Target: ankyrin repeat protein from Rotaria (possibly a single domain of it)

Target sequence: MLYDIIFSAINSDVDSTQSEVEQQTELMYKDNTIWTAVFNADKTAIDHLIDIDPDIINARGAVGECPIHMLFLYATGKHLEIARDLIMRFPIIVTQIYNKPTYYGENILHIAIVKRETAMVEWLLNNDYLEPYREQLLTATATGDFFEIGKPSYYGETPLGFACCTNQWDIVEILLKYGADMNLVSKEENIEC

Starting binder sequence: MEEEKKLIKKILKRMKELMEEIEKIIDSSDELSDEDLNEIIELIDEYLHAVERLKMIIDMLEQ

Co-folded model of the target and the binder:
Amino acid sequence: MLYDIIFSAINSDVDSTQSEVEQQTELMYKDNTIWTAVFNADKTAIDHLIDIDPDIINARGAVGECPIHMLFLYATGKHLEIARDLIMRFPIIVTQIYNKPTYYGENILHIAIVKRETAMVEWLLNNDYLEPYREQLLTATATGDFFEIGKPSYYGETPLGFACCTNQWDIVEILLKYGADMNLVSKEENIEC
Amino acid sequence: MEEEKKLIKKILKRMKELMEEIEKIIDSSDELSDEDLNEIIELIDEYLHAVERLKMIIDMLEQ
């Protein structure tokens, strides 16, 4: 793993007394970014980073992603379990979209649909705690350059448009059940899917 | 298929540029500062994001 190479170069020594363990724990946080903690599905490290700086859940990576987007992209059982935990603690993060040109506008619902995570799609929409954010989740449009390439084009599509374009009719039914509107997507794409 | 190949090549080109930039930082000084290490880590983070997008496109091709 690339992170293993970086960690080897940084080196850390954790074999110490209890007082030194507390000091070494602080040094580990100094060397451990939210991105490496998310990559490793390291819930303990994520929780410690949030305890030090709660705003770290809003951190932005090089292409405009937040930590929650990366949890959905990695999509293992551990990653998605951490994603559910963070969402219940900080529900507003479900509204986060990529904020740089390549993937602009993509949200976690878009990602879950492309990853074919049907259970996660249902969980996000069936969760009454998240109801205040449901409209934002359903109406975000992916307008980044990445989405222009291919046929069908995903450019300007809501999560419903993504589900249509990928022929995921079970997900289309879920989205419609929770209020997705076939007429709120980009001009022509929601019909052609 | 041709459009997916173009996208794959675009992503691979960016990944190559990221690795070249990392090598450039490593080669640019006798000791790596904290700023150098942070820059390398940021480049690696972008590389790992690109890997996930490449995997998504390859999964689409297998459908």
């Amino acid at each position: 793993m690339l992170y293993d190479i970086i960690f080897s170069a940084i080196n850390s020594d954790v074999d110490s007394t209890q007082s030194e363990v507390e000091q070494q724990t602080e040094l580990m946080y100094k060397d451990n970014t939210i991105w490496t903690a998310v990559f490793n599905a390291d819930k303990t490290a994520i929780d410690h980073l949030i305890d030090i700086d709660p705003d770290i859940i809003n951190a932005r990576g090089a292409v405009g992603e937040c930590p929650i987007h990366m949890l959905f992209l990695y999509a293992t059982g551990k990653h998605l379990e951490i994603a559910r935990d963070l969402i219940m603690r900080f529900p507003i993060i479900v509204t986060q979209i990529y904020n740089k040109p390549t993937y602009y506008g993509e949200n976690i619902l878009h990602i879950a649909i492309v990853k074919r995570e049907t259970a996660m799609v249902e969980w996000l929409l069936n969760n009454d705690y998240l109801e205040p954010y449901r409209e934002q989740l359903l109406t975000a449009t992916a307008t980044g350059d990445f989405f222009e390439i291919g046929k069908p084009s995903y450019y300007g599509e809501t999560p419903l448009g993504f589900a249509c374009c990928t022929n995921q009719w079970d997900i289309v039914e879920i989205l419609l059940k929770y209020g997705a509107d076939m007429n709120l997507v980009s001009k022509e794409e929601n019909i052609e899917c | 298929m041709e459009e997916e190949k173009k996208l794959i090549k675009k992503i691979l080109k960016r990944m190559k540029e990221l690795m070249e930039e990392i090598e450039k930082i490593i080669d640019s000084s006798d000791e790596l500062s904290d700023e150098d290490l942070n820059e390398i880590i940021e480049l690696i983070d972008e590389y790992l994001h690109a890997v996930e997008r490449l995997k998504m496109i390859i999964d689409m091709l297998e459908q």

All structures and effects on binding described here were predicted computationally, not measured in an experiment.

## Variant 1: R53->Y

Mutating R53->Y in helix 2 of the binder made predicted binding much weaker than that of the starting design, the initial reference. R53 had rested against target Y103 and F146 and formed a salt bridge with target E106. Tyrosine lacks the positive charge for that pairing, which may explain why the variant could not be placed reliably on the target.

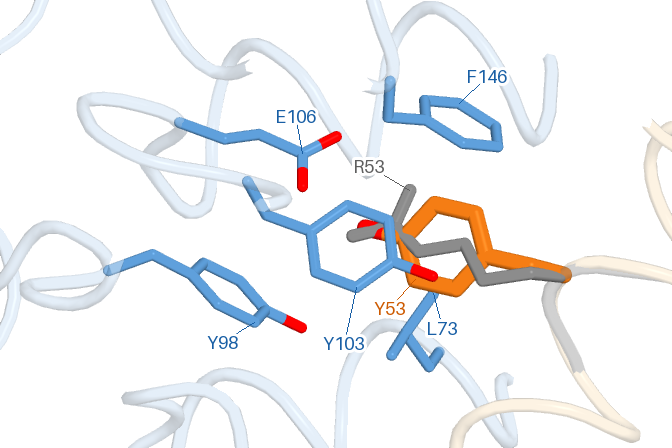
R53->Y overlaid on the reference pose near target Y103, E106 and F146, with the old side chain gray, the new one orange and target residues blue. Here and below, any dashes link polar atoms that lie close in one sampled model; the description keeps to bonds found in a majority of the models.

## Variant 2: R53->V

With R53->V in the binder, computed binding went down sharply. Again, no dependable binding mode emerged. Valine has neither the charge to pair with target E106 nor arginine's reach along target Y103 and F146, so a small hydrophobic side chain seemed no better suited than an aromatic one.

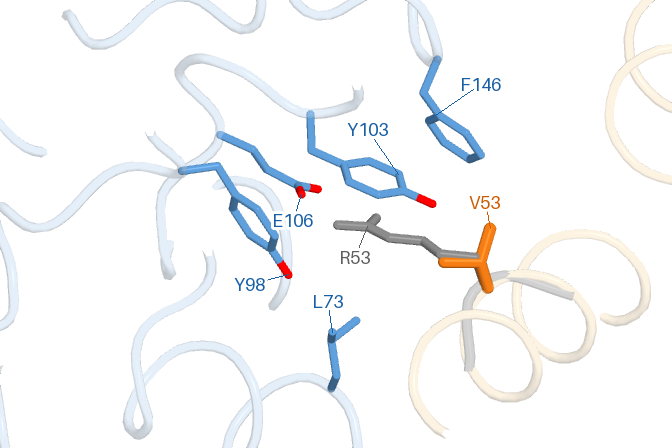
R53->V overlaid on the reference pose near target Y103, E106 and F146.

## Variant 3: L43->K

The binder mutation L43->K, in helix 2, improved predicted binding. Neither leucine nor lysine touched the target consistently, so the contacts did not explain the gain. This variant became the reference.

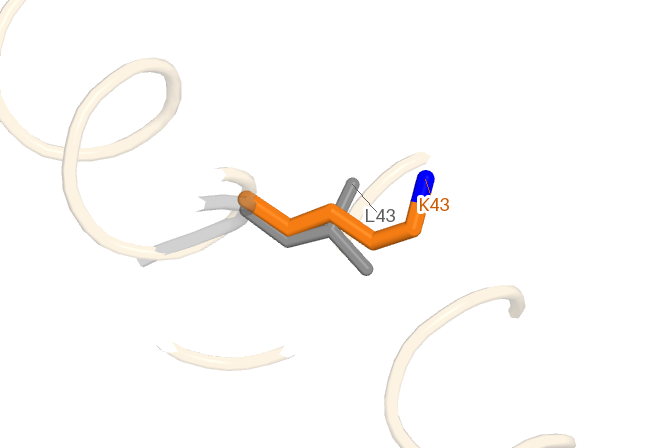
L43->K with the old binder overlaid on the new pose and no target residue close enough to draw.

## Variant 4: L7->V and I57->T

Combining L7->V in binder helix 1 with I57->T in helix 2 reduced predicted binding. V7 still contacted target F146, as L7 had, while position 57 had no persistent contact in either design. The binder shifted: its E52, R53 and M56 gained contacts with target Y74, Y98 and V114, respectively, while its N38 left target T33 and T36. Neither mutation could be blamed individually.

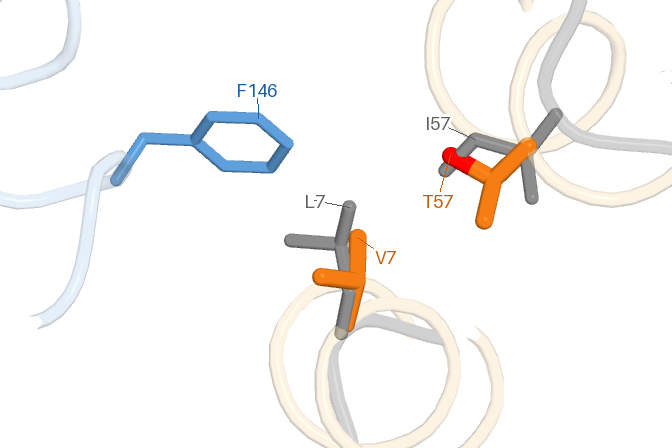
L7->V and I57->T with target F146, the old binder overlaid on the new pose.

## Variant 5: D45->A

Predicted binding was essentially unchanged by D45->A in binder helix 2. D45 had touched target M70 and hydrogen-bonded to target Y74, but also lay near the like-charged target E65. Alanine retained only the M70 contact, so relief from repulsion may have offset the lost hydrogen bond. The reference kept D45.

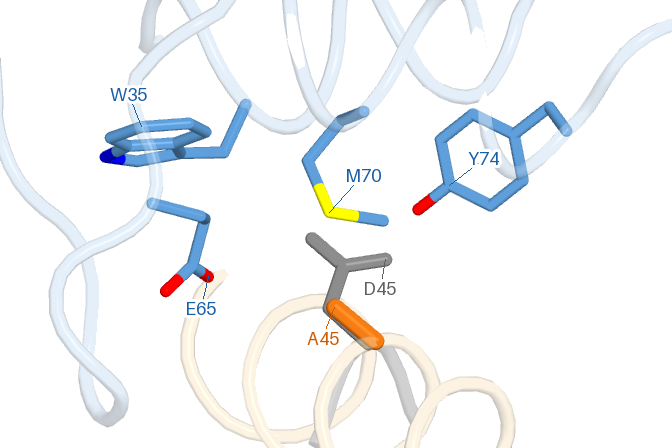
D45->A beside target E65, M70 and Y74.

## Variant 6: D45->L

The predicted effect of D45->L in the binder was strongly negative. The complex could not be modelled with confidence. Alanine had also given up the charge and the hydrogen bond to target Y74 without penalty, so the likelier problem was leucine's bulk in the space beside target M70.

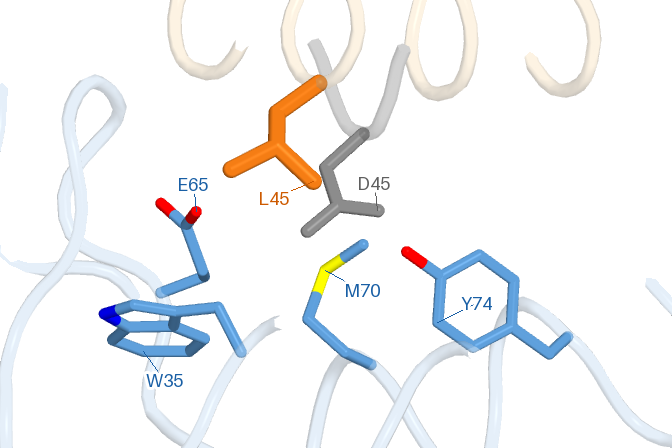
D45->L beside target W35, E65, M70 and Y74.

## Variant 7: I11->V and R53->I

The variant carrying I11->V in binder helix 1 and R53->I in helix 2 was expected to be a far weaker binder. Both original residues had contacted target F146, and the new placement was too uncertain to interpret. Losing the salt bridge to target E106 could have been sufficient, judging from the earlier R53 mutations, so the effect of I11->V remained unknown.

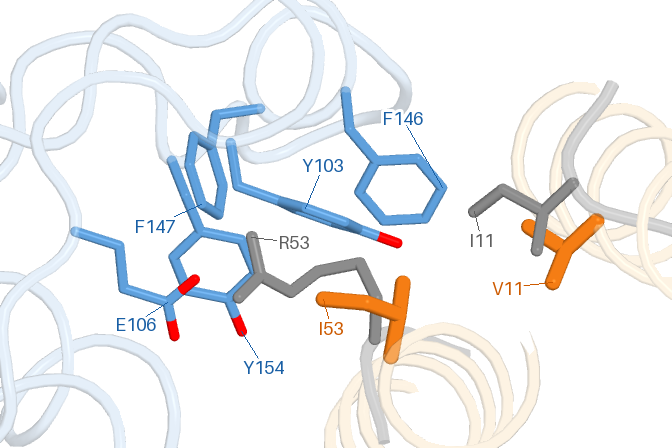
I11->V and R53->I near target Y103, E106, F146 and F147.

## Variant 8: M60->D

Computed binding fell steeply with M60->D, near the end of binder helix 2. Methionine had nestled against target Y154 and C165, whereas aspartate only grazed target C165, E192 and C193. Some contacts formed elsewhere, but binder L7 lost target F146 and binder E42 lost target W35. A short, charged side chain probably suited this largely nonpolar patch poorly.

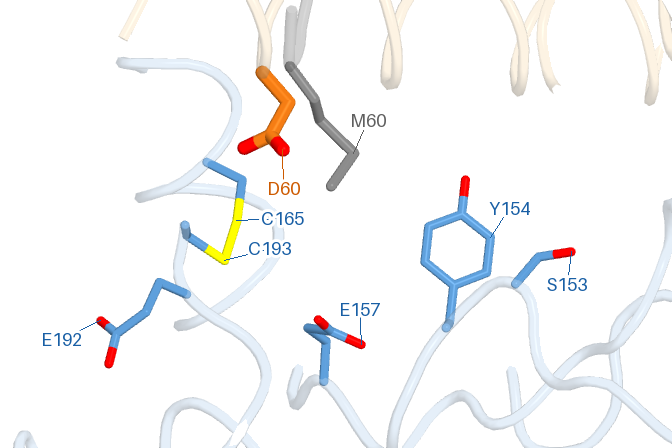
M60->D near target Y154, C165, E192 and C193.

## Variant 9: E4->H and E42->L

Predicted binding was stronger with E4->H in binder helix 1 and E42->L in helix 2. Position 4 made no lasting target contact before or after. Leucine at 42 lay against target W35, as glutamate had, plausibly offering the tryptophan ring a better hydrophobic partner. Binder I41 also reached target W35, and binder N38 gained a hydrogen bond to target T33 while leaving T36. The mutations were not tested separately, and both entered the new reference.

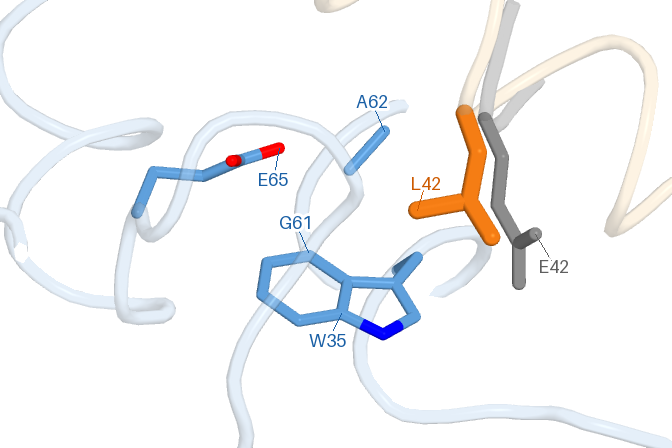
E42->L beside target W35, G61, A62 and E65.

## Variant 10: E3->Q and N38->D

Together, E3->Q in binder helix 1 and N38->D in helix 2 weakened predicted binding. Position 3 remained marginal, brushing target K151 before and nearby loop residues afterward. D38 lost asparagine's hydrogen bond to target T33, and the binder moved. Despite new contacts elsewhere, binder I41 and L42 left target W35, and I41 also left target F39. Disruption of this aromatic patch may have caused the decline, though the responsible mutation was not isolated.

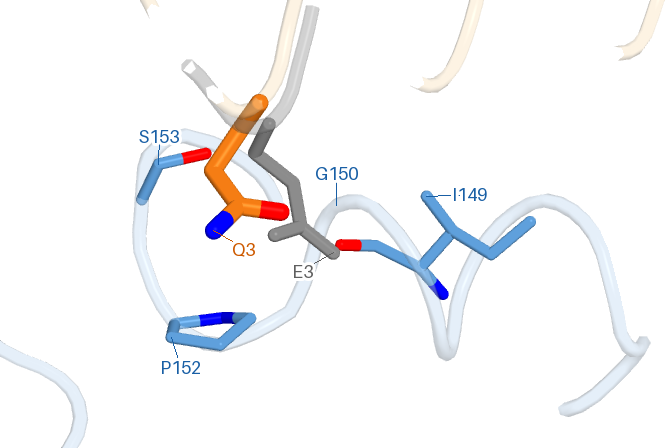
E3->Q near target I149, G150, P152 and S153, the old binder overlaid on the new pose.

## Variant 11: D45->E

Lengthening the binder's acidic side chain through D45->E reduced predicted binding. Glutamate kept the contact with target M70 and added target W35, but lost the hydrogen bond to target Y74 while remaining near the negative charge of target E65. Together with the alanine and leucine results, this suggested that position 45 needed a small residue.

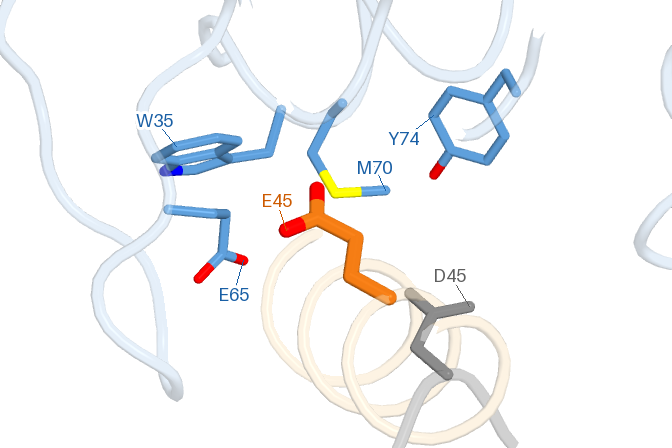
D45->E beside target W35, E65, M70 and Y74.

## Variant 12: L7->R

L7->R in binder helix 1 left predicted binding about the same. Leucine had contacted target F146, whereas arginine lay against the neighboring F147, so one aromatic contact apparently substituted for another. The reference kept L7.

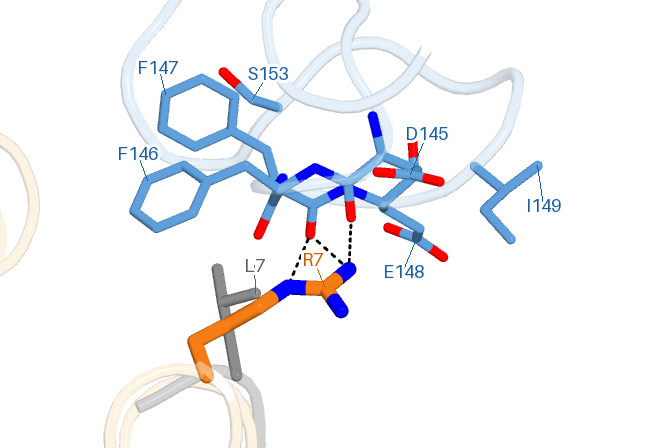
L7->R near target F146 and F147.

## Variant 13: N38->D and E52->D

Computed binding went down when N38->D was paired with E52->D, both in binder helix 2. This time D38 preserved the hydrogen bond to target T33. D52 kept the salt bridge with target K115 but, being shorter, no longer touched target L73. Binder Q63 also switched its hydrogen bond from the backbone of target C165 to target N167. Either mutation could have contributed to the decline.

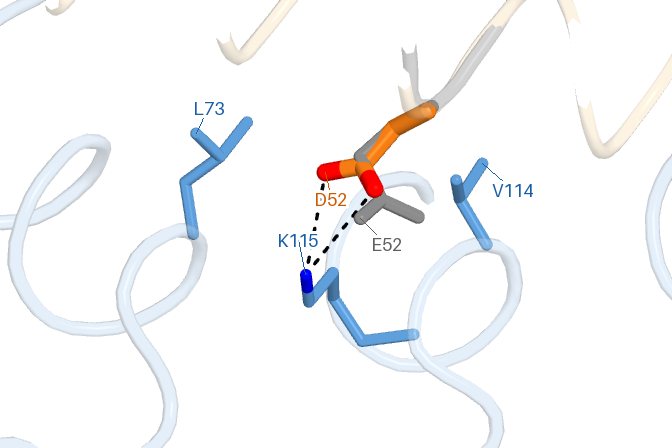
E52->D beside target L73, V114 and K115.

## Variant 14: L7->R and N38->D

The predicted effect of combining L7->R and N38->D in the binder was negative. R7 moved from target F146 to F147 and hydrogen-bonded to target S153, while D38 still bonded to target T33. Binder I57 gained target F146, and binder M60 lost target C165. Because L7->R alone had been neutral, N38->D was the likelier cause, perhaps through added negative charge in a region where binder D34 already approached target D31.

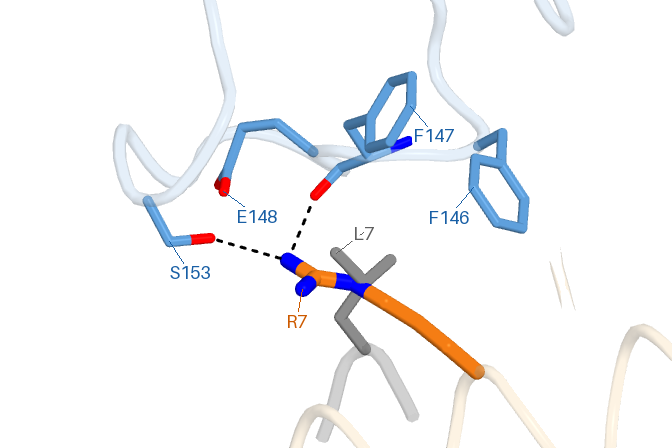
L7->R near target F146, F147 and S153.

## Variant 15: A50->L

With A50->L in binder helix 2, predicted binding was effectively unchanged. Alanine had only skimmed target Y103, while leucine extended to target F147. The larger side chain evidently fitted, but its hydrophobic contact brought no clear benefit and it was not adopted.

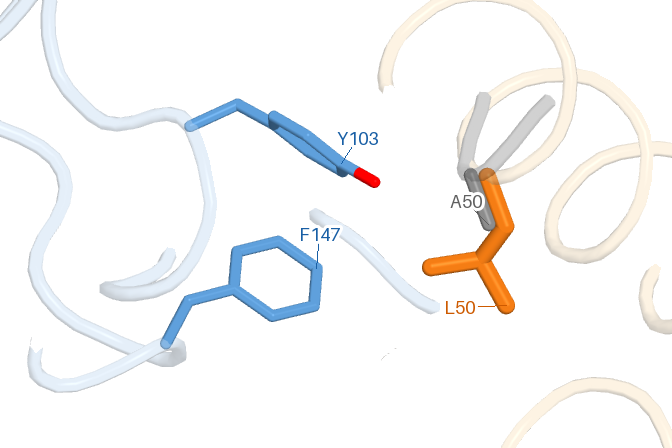
A50->L near target Y103 and F147.

## Variant 16: D59->E

Computed binding held steady after D59->E in binder helix 2. Glutamate maintained the salt bridge with target R116 but gave up aspartate's contact with target T166, suggesting that side-chain length mattered little while the charges remained paired. The reference kept D59.

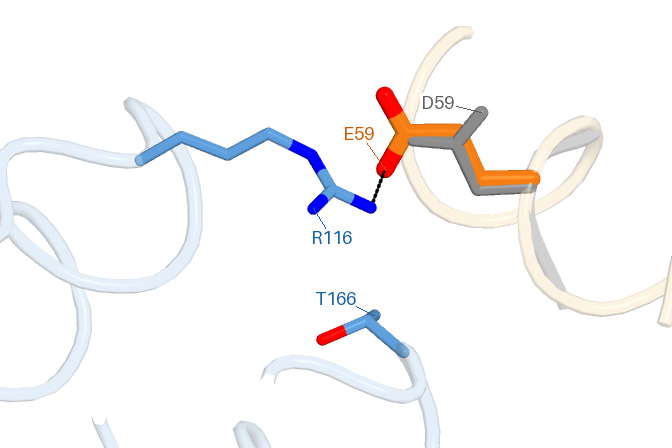
D59->E beside target R116 and T166, the old binder overlaid on the new pose.

## Variant 17: L42->I

The binder mutation L42->I had no appreciable effect on predicted binding. Isoleucine preserved the contact with target W35 and also touched target A62. The site appeared to accept either branched hydrophobic residue, and L42 was retained.

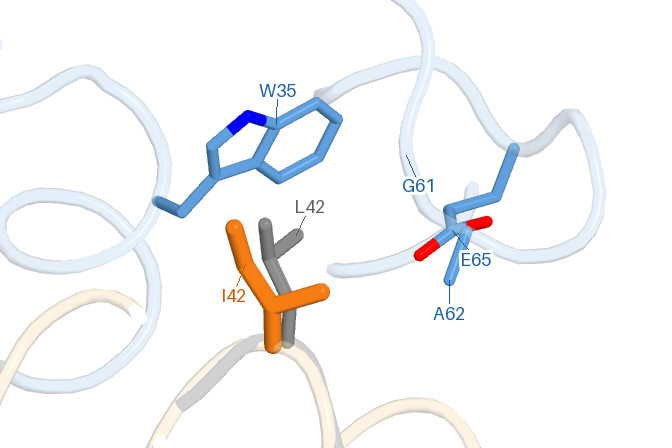
L42->I beside target W35 and A62.

## Variant 18: L42->N

The L42->N variant was expected to be a weaker binder than the reference. Asparagine made only glancing contact with target W35, and binder I41 lost its own contact with that residue. Given the tolerance for isoleucine, the decline suggested that the tryptophan was better covered by a hydrophobic side chain than by a short polar one. The mutation was not kept.

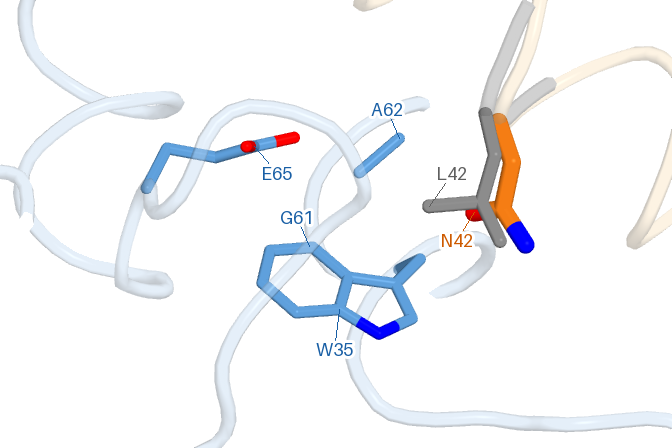
L42->N beside target W35, G61, A62 and E65.

## Final design and target preferences

The best design was variant 9, carrying E4->H, E42->L and L43->K. Its interface was modelled with confidence, and its predicted binding was much stronger than that of the starting design.

Final binder sequence: MEEHKKLIKKILKRMKELMEEIEKIIDSSDELSDEDLNEIILKIDEYLHAVERLKMIIDMLEQ

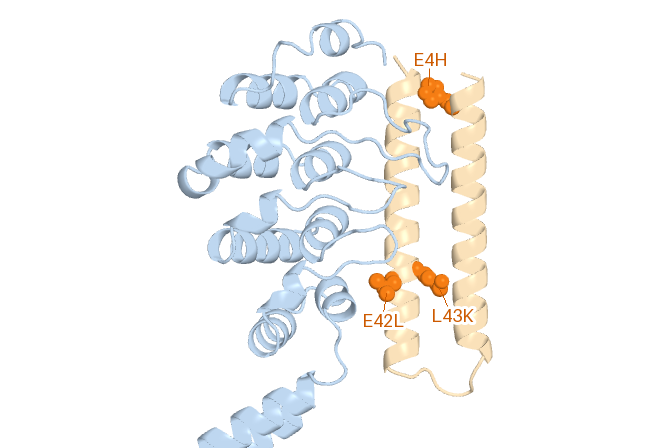
The final complex, with the target pale blue, the binder pale orange and side chains that differ from the start as orange spheres.

The predictions favored an interface carried mainly by binder helix 2. Its most sensitive positions included R53, whose long, positive side chain paired with target E106 beside Y103 and F146, and M60, which offered a flexible nonpolar surface near target C165. Position 42 did best with leucine or isoleucine against target W35, and position 45 with a small residue, aspartate or alanine, beside target M70. Either acidic residue at 59 paired with target R116.

Binder E52 bridged to target K115, and binder N38 hydrogen-bonded to target T33, although neither was mutated alone. Binder H49 contacted a broad patch including target L73, Y98 and Y103, but was never varied. On helix 1, L7 and I11 covered target F146, with arginine tolerated at 7. Lysine at 43 was favored without any evident target contact.

The predictions argued against tyrosine or aliphatic residues at binder position 53, aspartate at 60, leucine or glutamate at 45, asparagine at 42 and, less certainly, aspartate at 38.